Client: My target is a bacterial endoflagellar protein, possibly just one domain of it. Where does my nanobody sit?

Target: MILLTALNNKVFYLNCDMFEKIEVTPDTVITLSNGKKFVVLETPEEIIKRIIDFRKKYMTSLPEVNYEKE

Starting nanobody: QVQLVQSGGGLVQAGGSLRLSCAASVRISRLVFIGWYRQAPGKQRELVADIISDGDPVYADSGKGRFTISRDNAKNTVYLQMNRLKPEDTAVYYCHALATGRSITFAWGQGTQVTVSS

Here is the predicted structure of the unmutated complex.
């Protein structure tokens, strides 16, 4: 999940695993794999950075001590 | 648009090994990330291994120490080596990538069944 901002300045979360494409026309538009589209204030570069940060945090932010027996 | 074609998978006994392949239609070095997800029946799809840009591989706890993600840039292919397989590793495995360039697109492979019998 990453945090995004709609054109009305309200913030919301989207599951970035559902993203199919990001376009600028001239607003930034995210298309999900289910065909839904979201217009956001963030630039594509900001969105990509947030996706990267989320993927790193998910994989590395889990405590190593939370390495319980399966 | 980026296409990901998977191969490998199948039925293996517990303790065995499999190597999954994901061939990309573009140079692997140009991907923002490429990684492996899995989805067991009735469960949510989960990220298990990832290569972000040219960074070191990262792994989810479920496969850490047993799974190795690697790439062969010459073949435009990413591999997931899975060792000491457990029945809990039974799932459909998908590769997933983000490409940038003229357009920013995400791609999924078609999925590969891995079944680990006890």

Consultant: Against the target's strand from E20 to E23 and its helical face from P44 to R55, extending toward M59. All structures and outcomes here are computed, not measured. Numbering is sequential along each chain, not an antibody scheme. Substituted residues are the binder's, and their contacts are the target's. Each step is compared with the working design, the best so far.

Client: First, F33D/T105R. F33 in CDR1 packs on I51 and R55; T105 in CDR3 grazes E20 and K21. Should I worry?

Consultant: Yes, predicted binding is far worse, with no credible pose. Burying aspartate beside I51 may be costly, though either substitution could be responsible.

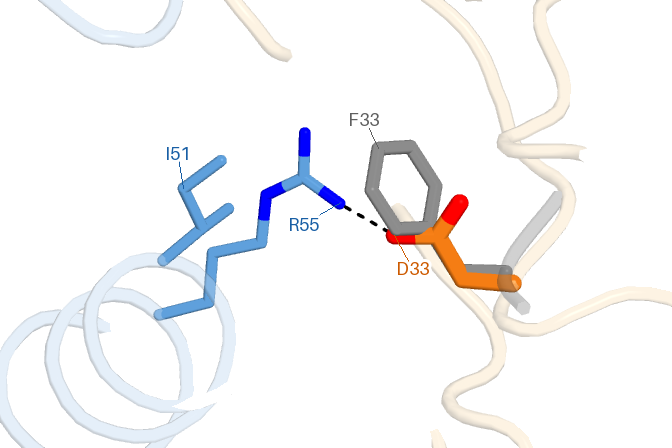
F33D near target I51 and R55, with the old side chain gray, the new orange and target residues blue. Only one of the repeated predictions is pictured each time, with dashes for its possible hydrogen bonds; the text follows the consensus of the predictions, so the two can differ.

Client: What happens to affinity with F33I/F106Y? F106 in CDR3 contacts F19 through I22 and I51, and shares a backbone hydrogen bond with E20.

Consultant: Predicted affinity falls sharply, leaving no reliable pose. The hydroxyl may not suit that greasy pocket, or isoleucine may fit poorly.

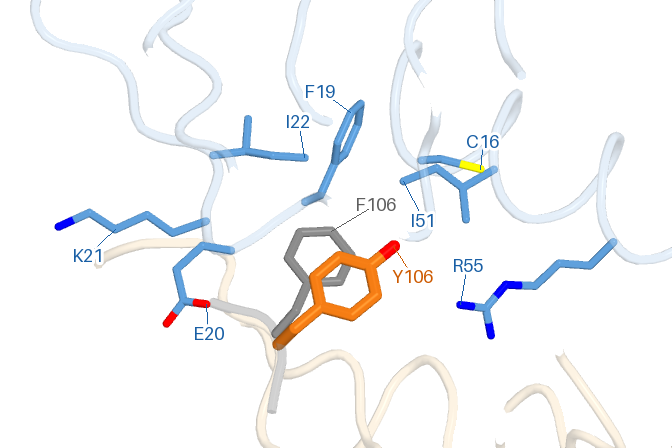
F106Y near target F19, I22 and I51.

Client: What is the expected effect of L98I/I104R? Both CDR3 residues touch I48; I104 also packs on I22 and P44, with a backbone bond to I22.

Consultant: Much diminished binding is expected, and no pose is convincing. Arginine among hydrophobic residues is the likelier culprit.

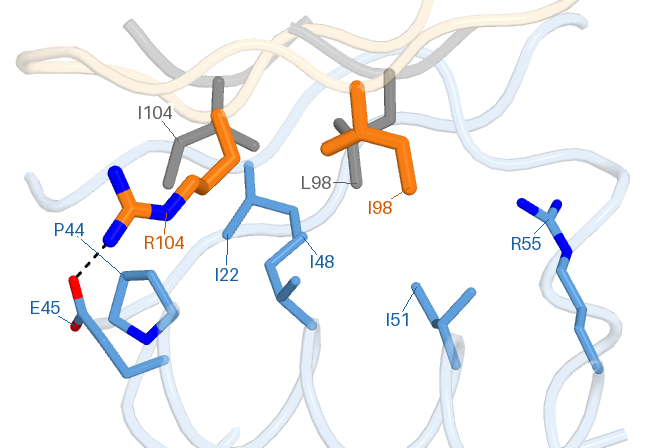
L98I/I104R near target I22, P44 and I48.

Client: Does I52L/L98S help or hurt? Binder I52, in CDR2, packs on target I52 and K56, and L98 on I48.

Consultant: It is predicted to hurt. Leucine moves toward R55 and K56, while serine loses I48. Reduced cover of the helix's isoleucines may explain it.

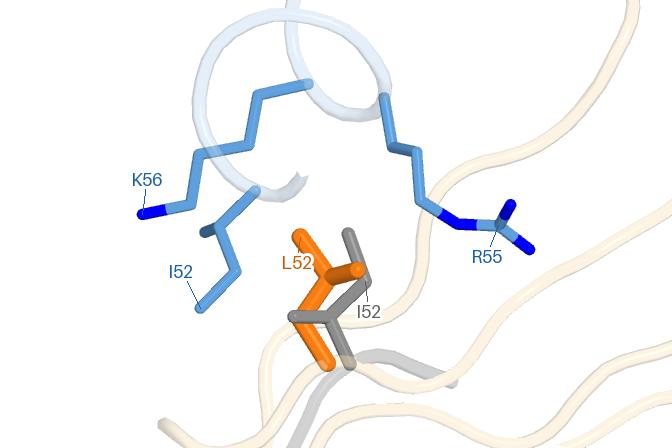
I52L near target I52, R55 and K56.

Client: Might Y59V/F106R bind more poorly? Y59 in CDR2 brushes M59; F106 fills its pocket.

Consultant: Yes, far poorer binding is expected, without a dependable pose. Putting charge in that pocket is the probable cause.

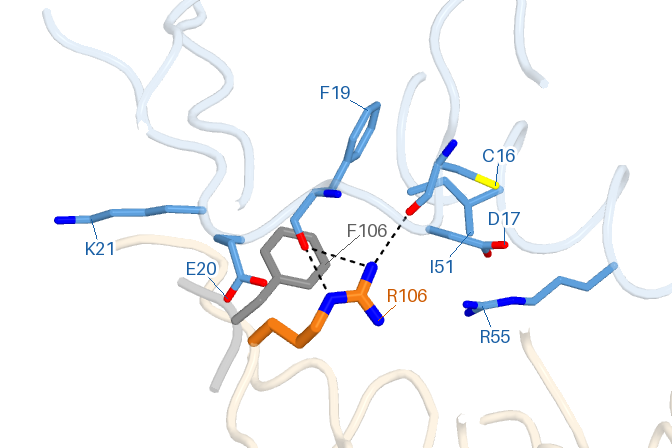
F106R near target F19, E20 and I51.

Client: T100 in CDR3 only skims I48. Could T100S/F106L wreck binding?

Consultant: Binding is predicted to worsen. Serine makes no stable contact. Leucine keeps F19 and the E20 bond but loses K21, I22 and I51, suggesting it underfills the pocket.

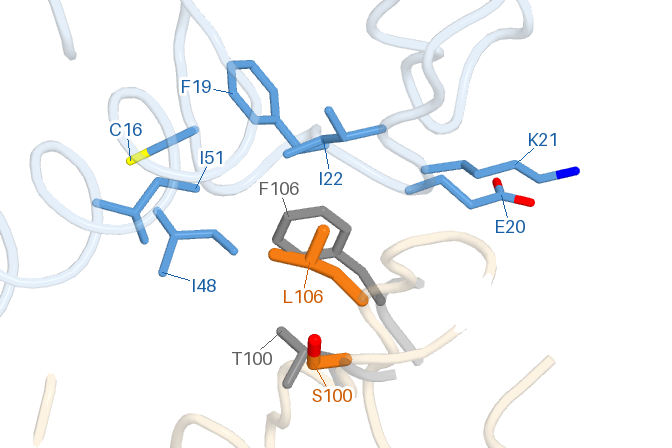
T100S/F106L near target F19, I22, I48 and I51.

Client: How does affinity respond to I52T/Y59R, replacing the contacts with target I52, K56 and, faintly, M59?

Consultant: Modelled affinity drops steeply. The pose shifts, threonine hardly reaches target I52, and arginine finds no partner. Lost hydrophobic packing may contribute.

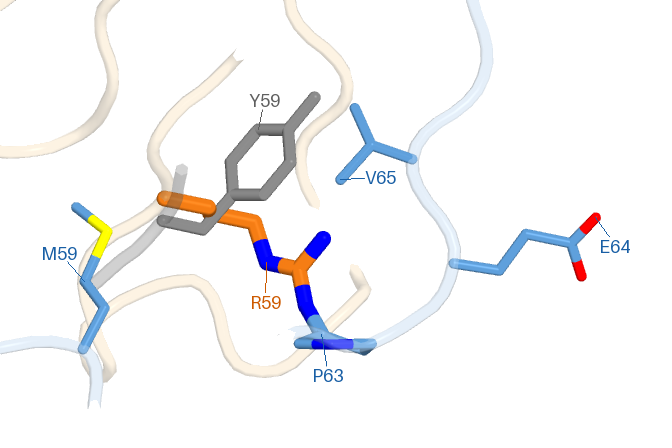
Y59R near target M59 and P63, with the old binder overlaid on the new pose.

Client: What should I expect from T100R/S103I? T100 skims I48, and S103 in CDR3 has no stable contact.

Consultant: Enhanced binding is expected, so this becomes the working design. R100 forms a salt bridge with E45 and packs on I48; I103 lies against K21 and E23. Both plausibly extend the interface.

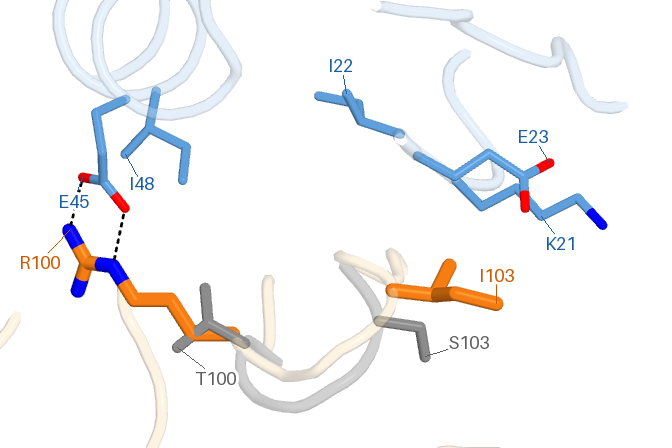
T100R/S103I near target K21, E23, E45 and I48.

Client: Does I104V/F106K help or hurt? These residues hold the target strand at I22 and E20.

Consultant: It hurts badly in the prediction, with no trustworthy pose. Burying lysine in place of the ring is the likelier problem.

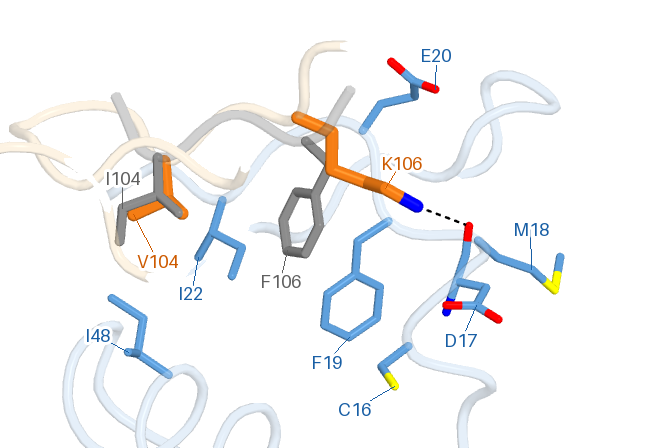
I104V/F106K near target F19, E20, I22 and I48.

Client: Might V58I/Y59S bind more poorly? V58 in CDR2 packs on M59 and T60; Y59 now touches L62 and bonds to T60's backbone.

Consultant: No, binding should be similar, and the working design stays. The pose shifts and both positions lose their contacts, while framework L47 gains target Y58, perhaps compensating.

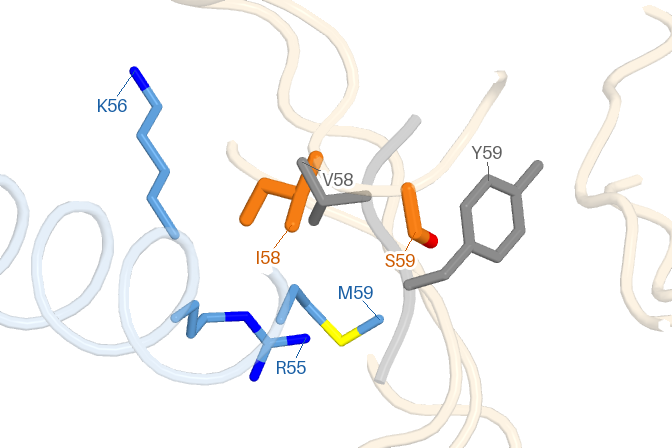
V58I/Y59S near target R55, K56 and M59, with the old binder overlaid on the new pose.

Client: Should D56E/I104V worry me? D56 in CDR2 grazes S61; I104 holds I22 and I48.

Consultant: No, it should enhance binding, and both carry forward. Valine keeps those contacts and the backbone bond, while E56 has no lasting partner. Binder R100 gains packing on E45, and W108 on D17, so subtle reseating may be responsible.

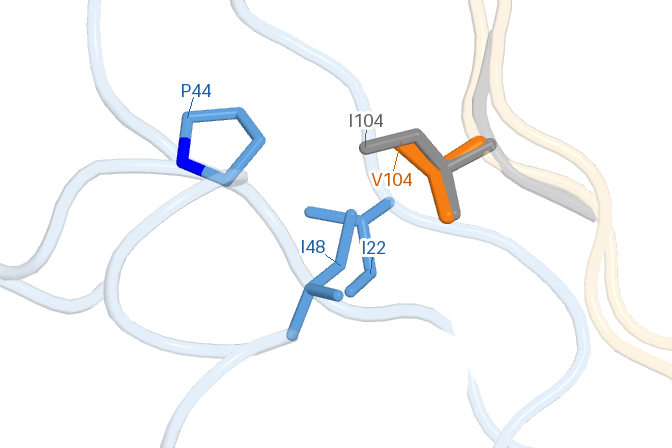
I104V near target I22, P44 and I48.

Client: What does F33A/V58L do to affinity? F33 covers I51 and R55; V58 touches M59 through S61.

Consultant: Predicted affinity holds steady, so neither is kept. Alanine scarcely reaches R55, but leucine packs on R55, K56 and M59, possibly offsetting the missing ring.

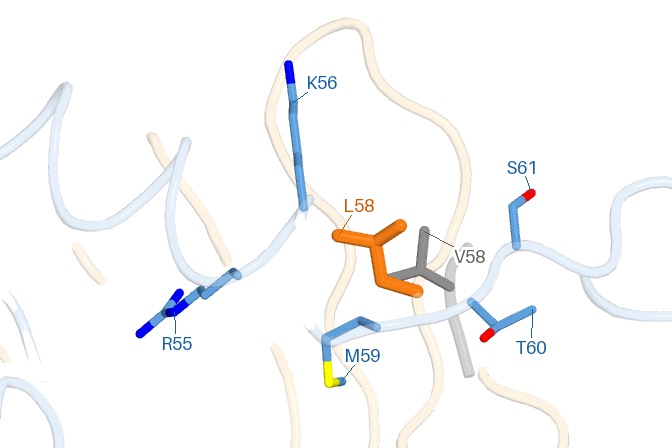
V58L near target R55, K56 and M59.

Client: And the expected effect of V58L/A99Y? V58 lies along that same loop; A99 in CDR3 has no stable contact.

Consultant: Stronger binding is expected, and both join the working design. L58 packs on K56, M59 and S61. Y99 finds no partner and some packing elsewhere disappears, so the contacts don't settle why.

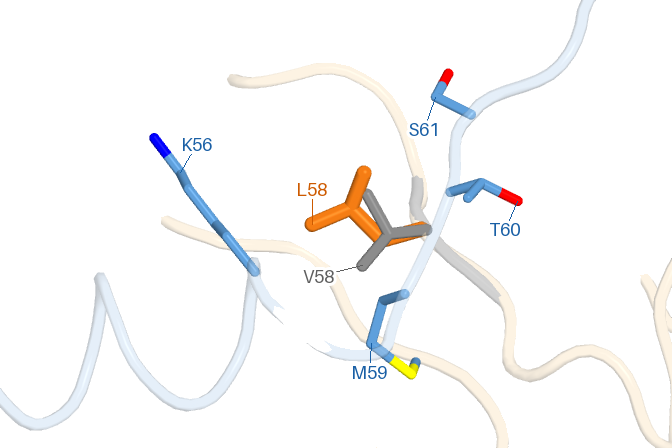
V58L near target K56, M59 and S61.

Client: Does F33Y/P57I help or hurt? F33 covers I51 and R55; P57 in CDR2 brushes T60 and S61.

Consultant: Neither, by prediction, so it is set aside. Tyrosine preserves the ring's contacts, and isoleucine grazes S61. Binder D54 and E56 gain salt bridges to K56 without evident benefit.

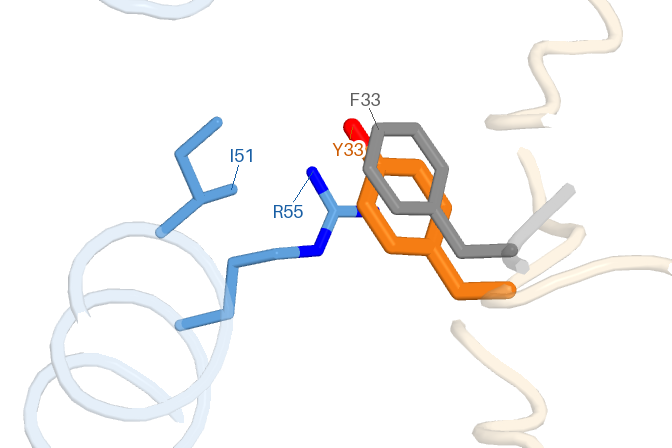
F33Y near target I51 and R55.

Client: Might F33Y/G55V bind more poorly? F33 is as before, and G55 in CDR2 has no stable contact.

Consultant: Yes, much poorer binding is expected. Y33 loses I51, binder D50 loses its R55 salt bridge, and framework Y37 releases D17. Since tyrosine was just tolerated, valine may be distorting CDR2, though it finds no partner itself.

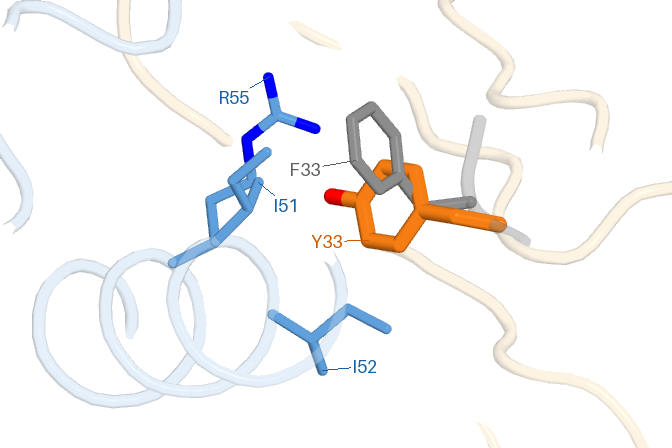
F33Y near target I51, I52 and R55.

Client: Is I52L/L98N a risk? The originals pack on target I52, K56 and I48.

Consultant: Yes, binding is predicted to worsen. Both replacements only graze those partners, suggesting a looser fit along the helix.

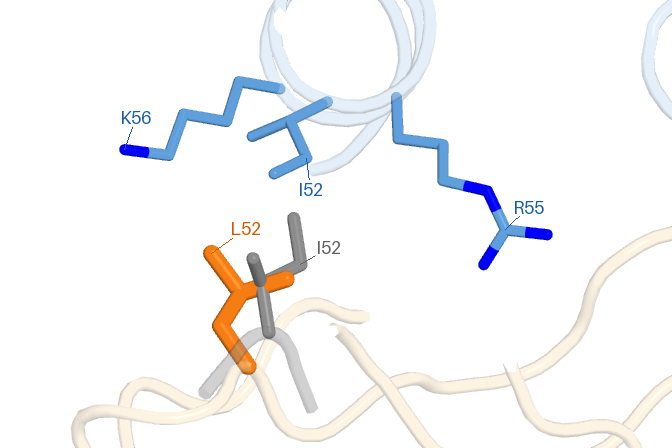
I52L near target I52, R55 and K56.

Client: What happens to affinity with P57I/R100A? P57 brushes T60 and S61; R100 holds E45 and I48.

Consultant: Computed affinity falls. I57 gains a backbone bond with L62 and packs on E64, but alanine loses the E45 salt bridge and most I48 contact, the likelier cause.

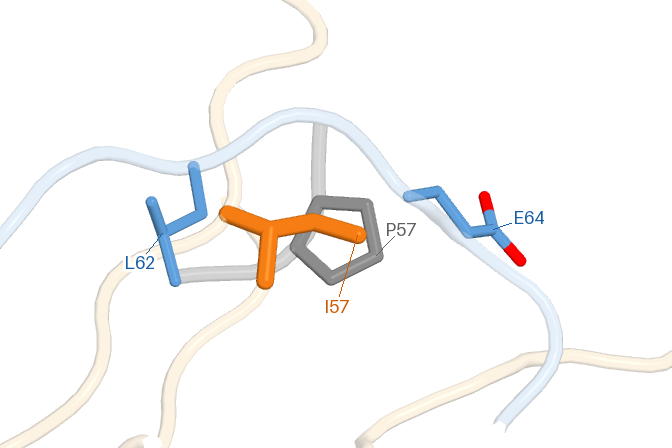
P57I near target L62 and E64.

Client: What is expected of L98A/I103N? L98 packs on I48, and I103 on E23.

Consultant: Essentially no effect on predicted binding, so the working design stands. Asparagine still touches E23, while alanine loses I48. That loss seems affordable, pointing toward I52L in the earlier paired declines.

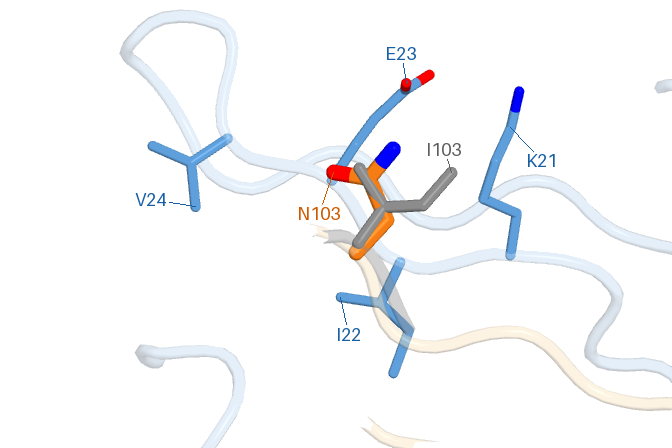
I103N near target K21, I22 and E23.

Client: Which design is best overall?

Consultant: The one carrying D56E/V58L/A99Y/T100R/S103I/I104V, with a confidently modelled interface and far better predicted binding than the start.

Final nanobody: QVQLVQSGGGLVQAGGSLRLSCAASVRISRLVFIGWYRQAPGKQRELVADIISDGEPLYADSGKGRFTISRDNAKNTVYLQMNRLKPEDTAVYYCHALYRGRIVTFAWGQGTQVTVSS

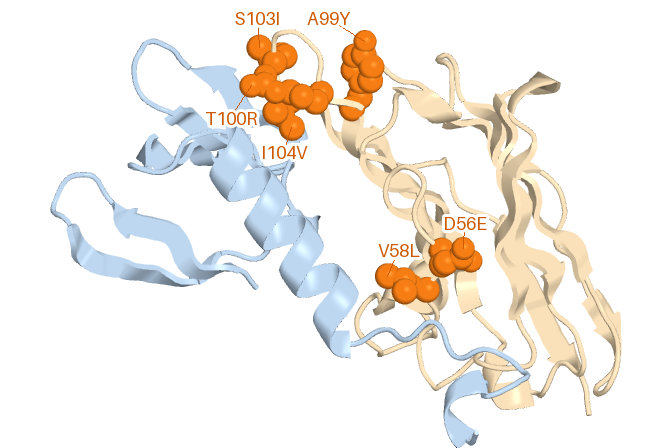
The final complex, with the target pale blue, the binder pale orange and substituted side chains as orange spheres.

Client: So what does this target want?

Consultant: The predictions favor a CDR3 paired with the target strand, with phenylalanine at binder 106 against F19, I22 and I51, and valine or isoleucine at 104 against I22 and I48. Along the helix, they favor arginine at binder 100 for E45, isoleucine at 52 for target I52, and leucine at 58 for K56 and M59. Keep binder D50 and Y37, which engage R55 and D17, and G55. Binder 33, 98 and 103 appear more forgiving, depending on the accompanying substitution.

Avoid charge at binder 33, 104 and 106, shrinking 100, and replacing 52 or 106. Every step paired substitutions, so these individual preferences remain inferences.